# Recognition of a NadR/Ttd14 AAA domain by a helical minibinder

The target is a NadR/Ttd14 AAA domain-containing protein from a Crocinitomicaceae bacterium, and the sequence shown may be a single domain of it. Its site combines a helical face, where hydrophobic side chains lie among charged ones, with a neighboring loop region.

Target sequence: MVNPVIRIAISGIESTGKTTLTAALAAAISAETAVEVARYDPRVQKETIGLSDLTRLAVAQLEACHAAEQRAEAAEKKIVISDSDSTVIRLWGRWKLRAEVCGLSELEEWADLTLLCAPNIPWEPDPLRSLPDSNDRMELHQLYIDDLRSRNDHPWTLIDGLTQEKRLEQSVRAVQSFRDTSVSNG

Starting binder, 92 residues: SRERRFRRKVRLLLVLLQVAVMDHGGEIDPEAARELLRQIQRIFDMPDDEVADSLERLLDAVEEHFAGNPEAQRLVAKGRRLLEQFRADAAR

Predicted structure:
Amino acid sequence: MVNPVIRIAISGIESTGKTTLTAALAAAISAETAVEVARYDPRVQKETIGLSDLTRLAVAQLEACHAAEQRAEAAEKKIVISDSDSTVIRLWGRWKLRAEVCGLSELEEWADLTLLCAPNIPWEPDPLRSLPDSNDRMELHQLYIDDLRSRNDHPWTLIDGLTQEKRLEQSVRAVQSFRDTSVSNG
Amino acid sequence: SRERRFRRKVRLLLVLLQVAVMDHGGEIDPEAARELLRQIQRIFDMPDDEVADSLERLLDAVEEHFAGNPEAQRLVAKGRRLLEQFRADAAR
Repeated sequence: MVNPVIRIAISGIESTGKTTLTAALAAAISAETAVEVARYDPRVQKETIGLSDLTRLAVAQLEACHAAEQRAEAAEKKIVISDSDSTVIRLWGRWKLRAEVCGLSELEEWADLTLLCAPNIPWEPDPLRSLPDSNDRMELHQLYIDDLRSRNDHPWTLIDGLTQEKRLEQSVRAVQSFRDTSVSNG
Repeated sequence: SRERRFRRKVRLLLVLLQVAVMDHGGEIDPEAARELLRQIQRIFDMPDDEVADSLERLLDAVEEHFAGNPEAQRLVAKGRRLLEQFRADAAR
């Protein structure tokens, strides 16, 4: 079966503008979106989430992605964008719970292209809060890069523009470049 | 494509069943919980044409062992609906 849509994941650590970029990119390239389901999960909100709950979140995120594909098909759109991905959940488990999350392979395999948001945008500047956390944020960002690099032949692009406008431009170009390469092969 | 779509939905259900058994396995005999997890893994690895019958047997076992567990029963119901839809489509 030929997959009728291109599937893009927006990845990155907290407070890097993933959700804003997802919405702006979807508008610019006429894509459907899957929201980050974790934002609306009561266990996340109550900080009672356990390791098996991260697996449930991964399944819920993939279900949101499949629903977005159905909407894209119905609207004759060719692109779906997921706000969040398997790397977010995997590193959540490692960083917060010191454990490996199981059951991530289906979500990991969903994306054709991953756009990784770097933590270098002055989105909501707070010099006191940003300064104490800068090294930890860059350390965690490097773990995202390492995870993406460990996946052989999986395309990904760093999104590190210093403004929302530049990040959108980067993202549009990355998607266009991916489409050009994929169309010539198929 | 009908079989491919069915297998995809089954794989997601199996992931959810796996975590439910791991979370609630203390409610049942430990060897029964381990056997359920082995059955789930076998279905992951199984040829597509054997999946429906094996899933039905797994759902029967989960329903029996977890009769009082609402999460497990919701997953069993979801799985039975998937089987019904798949078999109805095959009969056309």

All structures and binding outcomes here are computational estimates, and none has been measured.

The binder lays helix 1 along the site. Its Leu12, Val15, Leu16 and Val19 form a hydrophobic stripe over the target surface around Thr55, Val59 and Leu62. At one end, binder Arg8 meets target His66 and binder Arg11 pairs with target Glu106. At the other, binder Asp23 engages target Ser52 and Arg56. From helix 4, Glu71 and Lys78 form salt bridges with target Arg56 and Glu63, respectively.

Mutations always refer to the binder. Each mutant is made from, and compared with, the best design so far, called the baseline.

## The polar edge and the periphery

D23E, applied to the starting binder, is predicted to yield an equivalent binder. Glutamate is longer than aspartate by a methylene group but keeps the hydrogen bond to target Ser52 and the salt bridge to Arg56. Binder Arg8 also gains a hydrogen bond to target His66, without evident benefit. The baseline stays unchanged.

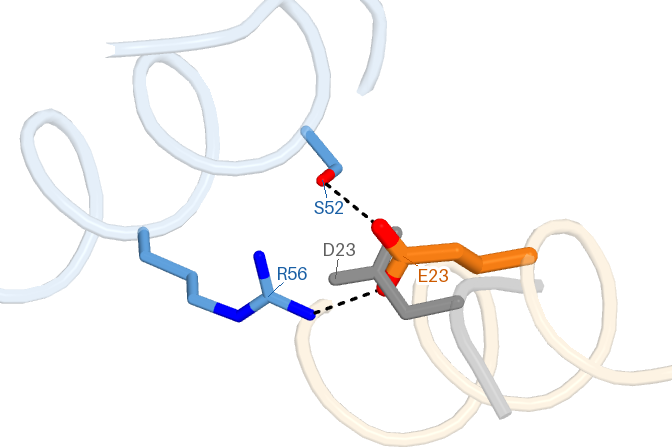
D23E beside target Ser52 and Arg56, with the old side chain gray, the new one orange and target residues blue. Here and below, any dashes link polar atoms that lie close in one sampled model; only those that persist from model to model count as bonds in the text.

With R5I and E84A together, predicted affinity rises. Neither position, in helix 1 and helix 4 respectively, touches the target steadily before or after, so contacts do not explain the gain, and it cannot be assigned to either mutation. Both are carried into the new baseline.

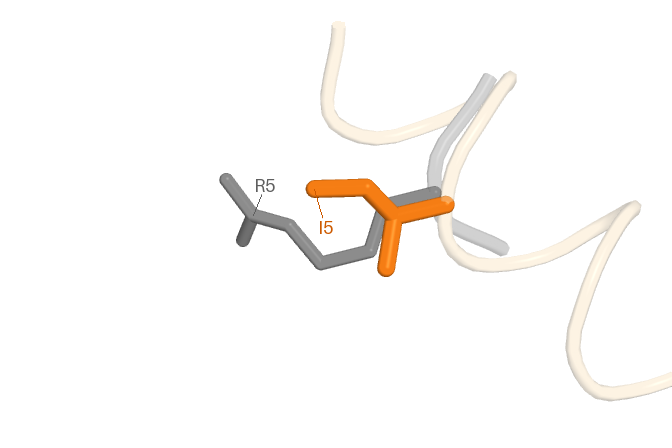
R5I, with no target residue near enough to draw.

## Along helix 1

Q18E renders the binder far less sticky in the prediction. Gln18 has no steady target contact, yet the mutant cannot be placed on the target with confidence. The added negative charge may be unwelcome near a site bearing several glutamates, although no contact demonstrates this.

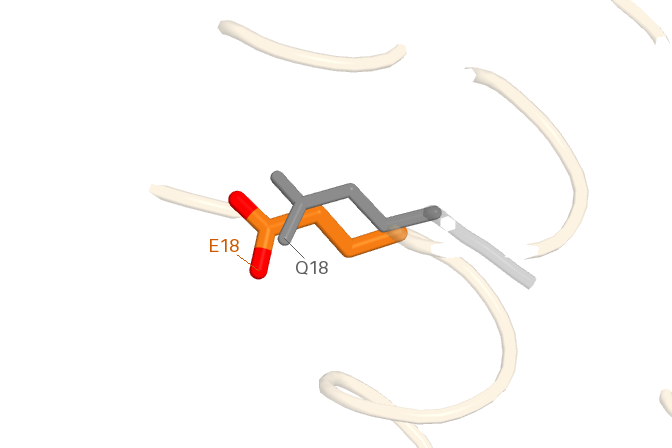
Q18E, with no target residue within drawing range.

As for V15L, the binder is expected to bind about as well as before. Valine rests against target Val59, and leucine keeps that contact while reaching Gly103 in the loop. There appears to be room for a slightly larger aliphatic group but little reward for it, so valine stays.

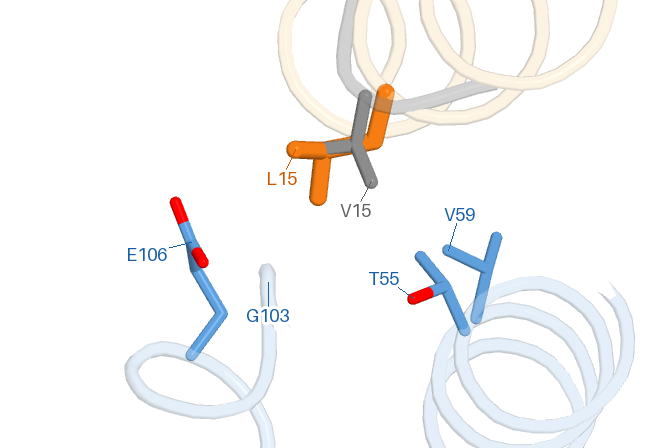
V15L among target Thr55, Val59, Gly103 and Glu106.

The complex with the R11M and D23E mutant is predicted to be far less tight than the baseline complex. Methionine, being uncharged, gives up the salt bridge from Arg11 to target Glu106 and finds no steady partner, while Glu23 still holds Ser52 and Arg56. The lost ion pair is a plausible cause, but R11M is not tested alone.

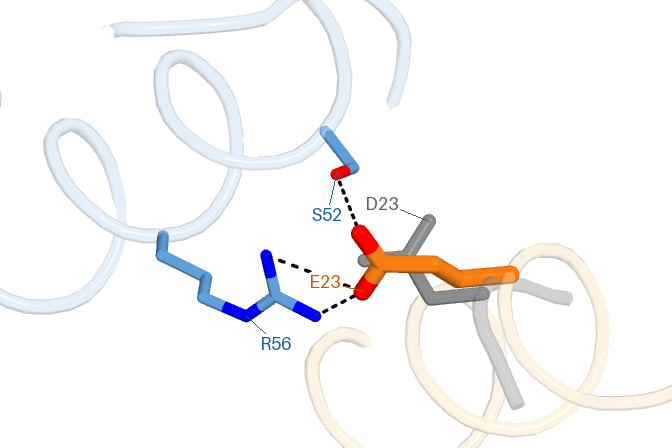
D23E with target Ser52 and Arg56.

The R4G and L16I mutant is computed to be a looser binder. Position 4 has no steady target contact either way, and isoleucine covers target Arg56 and Val59 as leucine does. Contacts therefore offer no explanation. Glycine and β-branched isoleucine both favor helices less than the residues they replace, so either could unsettle helix 1.

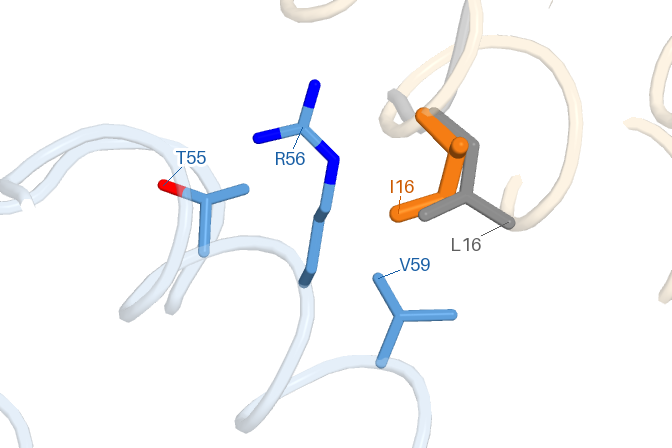
L16I next to target Thr55, Arg56 and Val59.

L16F, applied alone, is predicted to yield a much looser binder. Leucine lies against target Val59 and Arg56, whereas the phenylalanine mutant has no reliable bound arrangement. A rigid ring may be too bulky here, which suggests that shape matters as well as hydrophobicity.

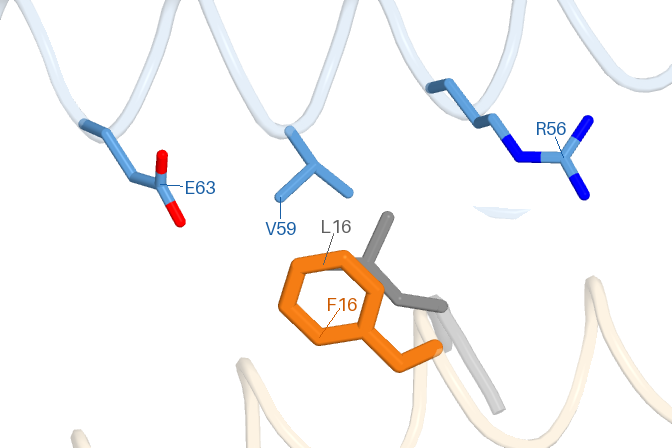
L16F near target Arg56, Val59 and Glu63.

## The amino-terminal end of helix 1

With R8P, predicted affinity falls. Arginine leans on target His66, and proline makes no steady contact. Proline also lacks the amide hydrogen needed for helical hydrogen bonding, so backbone distortion may add to the loss of the long side chain.

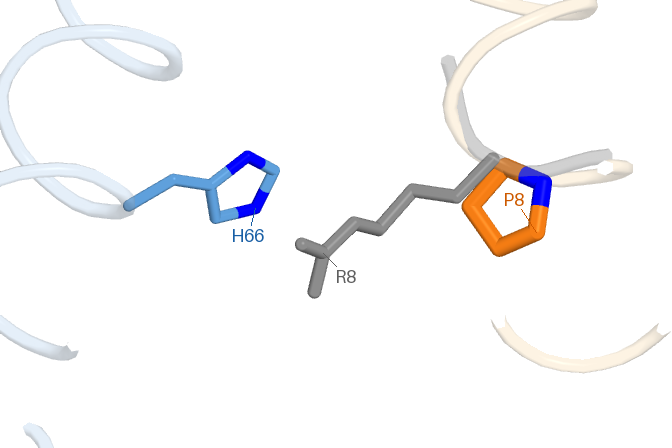
R8P opposite target His66.

E3A makes the modelled binder stickier. Neither glutamate nor alanine at position 3 touches the target steadily, but contacts appear farther along the helix. Binder Arg11 gains a hydrogen bond to the backbone of target Glu106, Val15 reaches target Leu107, and Met22 settles against target Cys102. Alanine may stabilize the helix, or removing a negative charge may ease its approach to an acidic region. E3A joins R5I and E84A in the baseline.

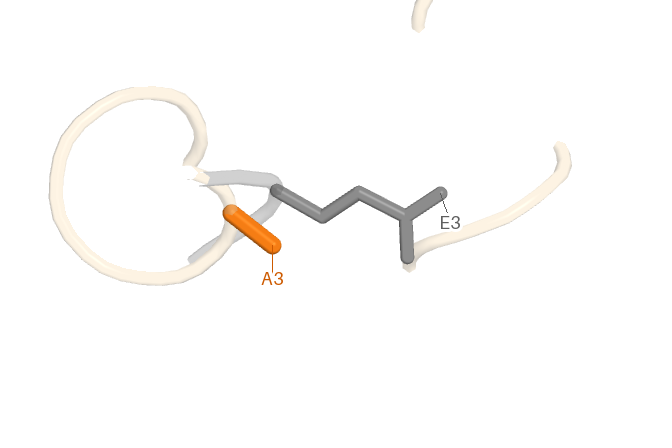
E3A, with no target residue close enough to show.

## The hydrophobic center

As for L12F with F44L, the binder is expected to bind far worse. In the baseline, Leu12 sits against target Val59 and Leu62, and Phe44, in helix 2, lies against target Glu106. The mutant has no confidently modelled binding position. Crowding at 12 or lost aromatic surface at 44 could be responsible, and the pair does not distinguish them.

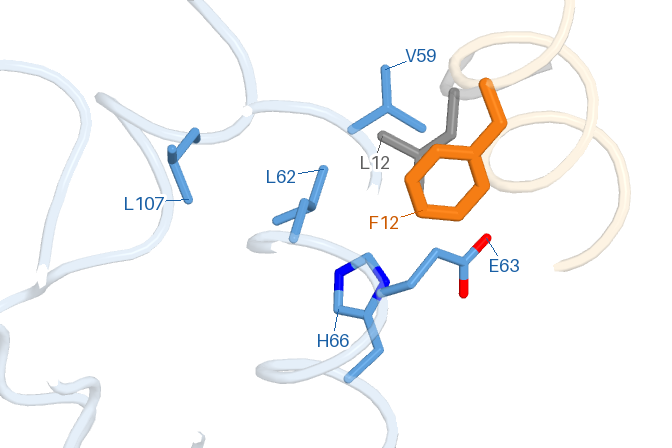
L12F amid target Val59, Leu62, Glu63, His66 and Leu107.

The complex with the L12V and A20K mutant is predicted to be much weaker than the baseline complex. Again no dependable placement emerges. Valine may be too short to reach target Val59 and Leu62 as leucine does. Ala20 only grazes target Arg56, and lysine would bring a long, positive side chain toward that like charge. Either effect could contribute.

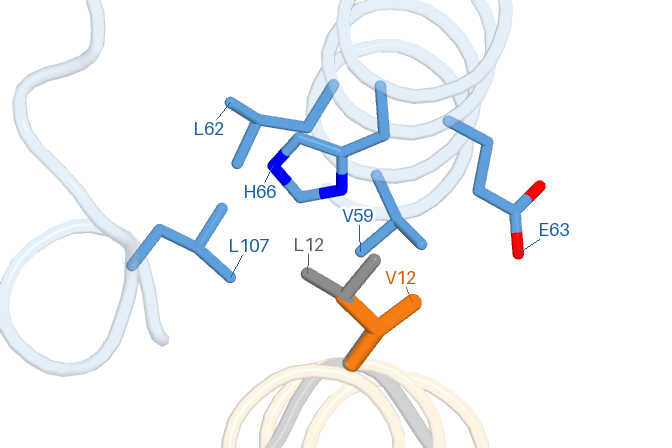
L12V, laid onto the earlier design's pose, with target Val59, Leu62, Glu63, His66 and Leu107.

## The Glu106 region and the polar edge

The R11F and D23E mutant is computed to be far looser than the baseline. Phenylalanine touches target Glu106 but can supply neither arginine's salt bridge nor its hydrogen bond to the backbone. Glu23 retains Ser52 and Arg56. Elsewhere, binder Arg8 loses a salt bridge that it makes to target Glu69 in this baseline, Val15 leaves target Leu107, and Val19 leaves target Arg56. The two mutations cannot be separated here.

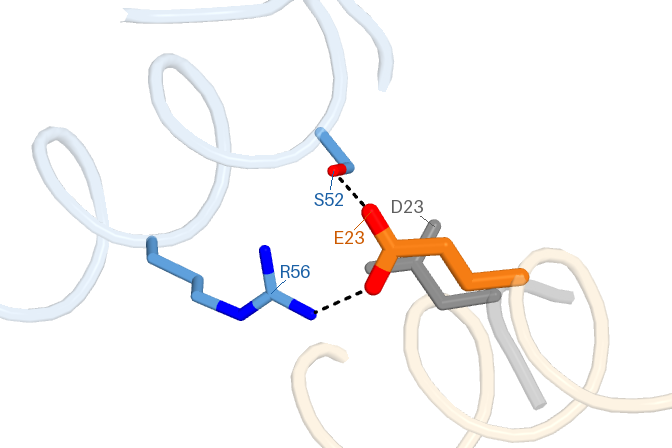
D23E facing target Ser52 and Arg56.

V15F, applied to this baseline, is predicted to yield a far looser binder. The ring lies against target Gly103 and Glu106, abandoning valine's partners Val59 and Leu107. Binder Leu12 trades target Val59 for Glu106, Arg8 loses Glu69, and Arg11 loses its backbone hydrogen bond. Since leucine is tolerated in an earlier baseline, the likely problem is aromatic bulk shifting the helix.

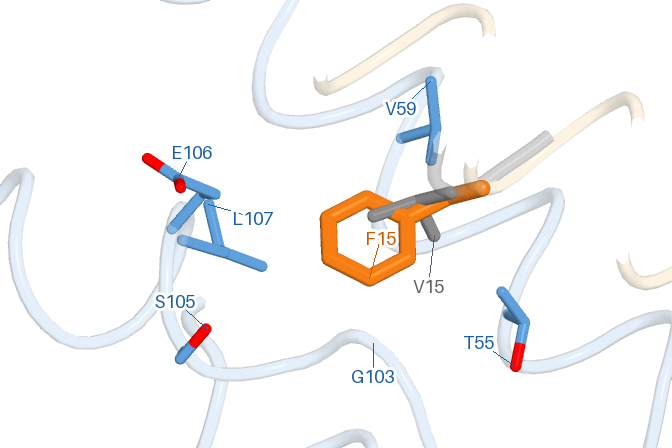
V15F among target Thr55, Val59, Gly103, Ser105, Glu106 and Leu107.

With R8H, predicted affinity drops steeply. Arginine spans target His66 and Glu69, while the shorter, mostly neutral histidine hydrogen-bonds to Glu106 instead. Binder Arg11 loses its backbone hydrogen bond, and Leu12 and Val15 part from target Val59 and Leu107, respectively. Taken with the proline mutant, this suggests that position 8 benefits from arginine's reach and charge.

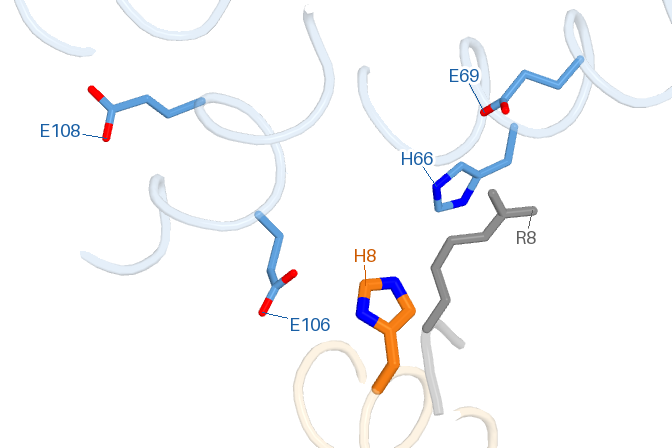
R8H with target His66, Glu69, Glu106 and Glu108.

R11Y with D23E leaves the modelled binder much less sticky. Tyrosine only brushes target Glu106, and its hydroxyl replaces neither of arginine's polar interactions. Glu23 keeps its usual partners, but binder Arg8, Val15 and Met22 lose target Glu69, Leu107 and Cys102, respectively. Once more, the loss cannot be assigned to position 11 alone.

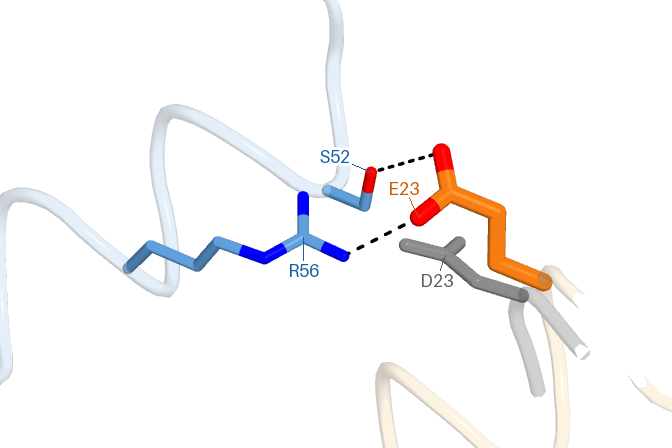
D23E alongside target Ser52 and Arg56.

As for F44D, the binder is expected to bind far worse. Aspartate gives up the ring's contact with target Glu106 and puts a negative charge near that carboxylate, which is probably unfavorable. Binder Asp23 adds packing against target Ser52, but Arg11 loses its backbone hydrogen bond, Val15 loses target Leu107, and Val19 loses target Arg56.

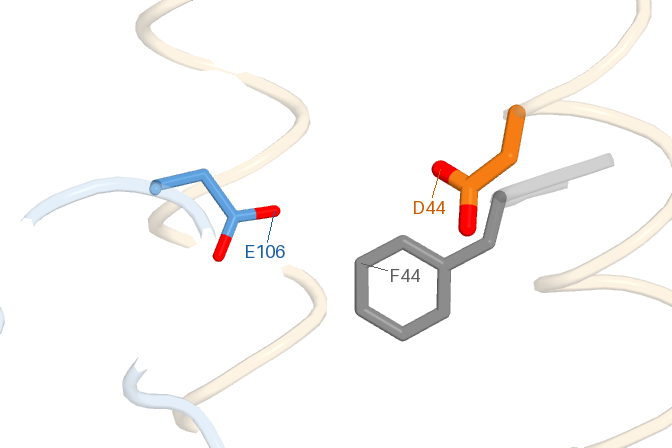
F44D near target Glu106.

The complex with D23E alone, made on the current baseline, is predicted to be far less tight. Glutamate still engages target Ser52 and Arg56, yet binder Arg11 loses its backbone hydrogen bond, and Val15 and Val19 separate from target Leu107 and Arg56, respectively. The extra length may displace a helix that is now more closely seated. A mutation that is neutral in the starting design can thus be costly in a later one, and D23E could account for much of the loss in the R11F and R11Y mutants.

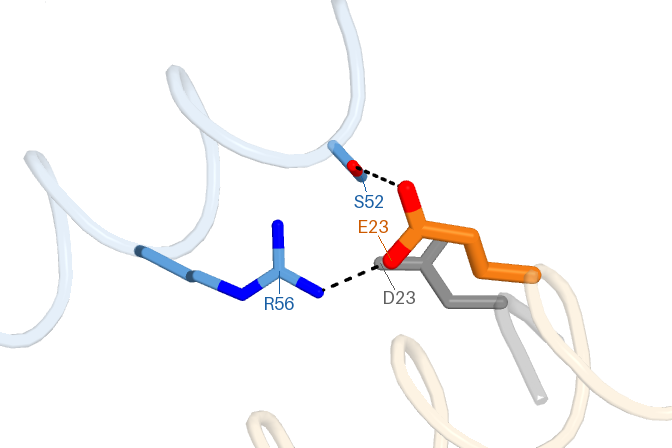
D23E against target Ser52 and Arg56.

## The interface as a whole

The best design carries E3A, R5I and E84A. It is predicted to bind far better than the starting binder, with a confidently modelled interface, although none of these positions steadily touches the target.

Final binder: SRARIFRRKVRLLLVLLQVAVMDHGGEIDPEAARELLRQIQRIFDMPDDEVADSLERLLDAVEEHFAGNPEAQRLVAKGRRLLAQFRADAAR

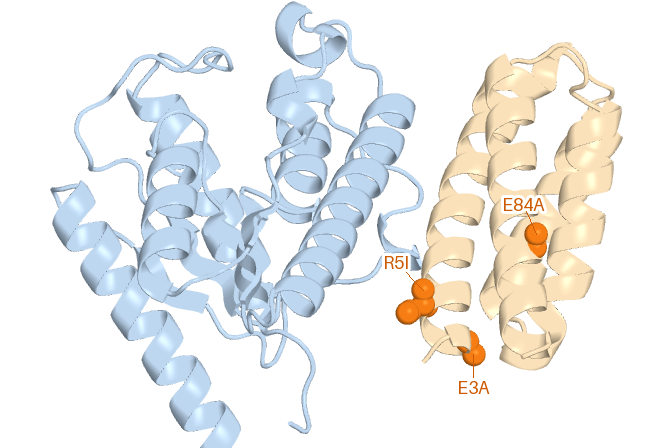
The final complex, with the target pale blue, the binder pale orange and side chains that differ from the start as orange spheres.

The predictions favor an aliphatic stripe on binder helix 1: leucines at 12 and 16 flanking target Val59, valine at 15 between target Val59 and Leu107, and valine at 19 over target Ser52, Thr55 and Arg56. Binder Met22 and Phe44 extend the packing to target Cys102 and Glu106.

Around this center, they favor complementary charges: binder Arg8 for target His66 and Glu69, Arg11 for target Glu106, and the short Asp23 for target Ser52 and Arg56. Binder Glu71 and Lys78 add salt bridges but are never varied. The cases for Arg11 and Leu12 rest on their contacts and on double mutants only.

The predictions disfavor phenylalanine at 15 or 16, proline or histidine at 8, glutamate at 18, aspartate at 44, and glutamate at 23 in the improved design. Their gains come from keeping the contact residues and adjusting positions outside the interface.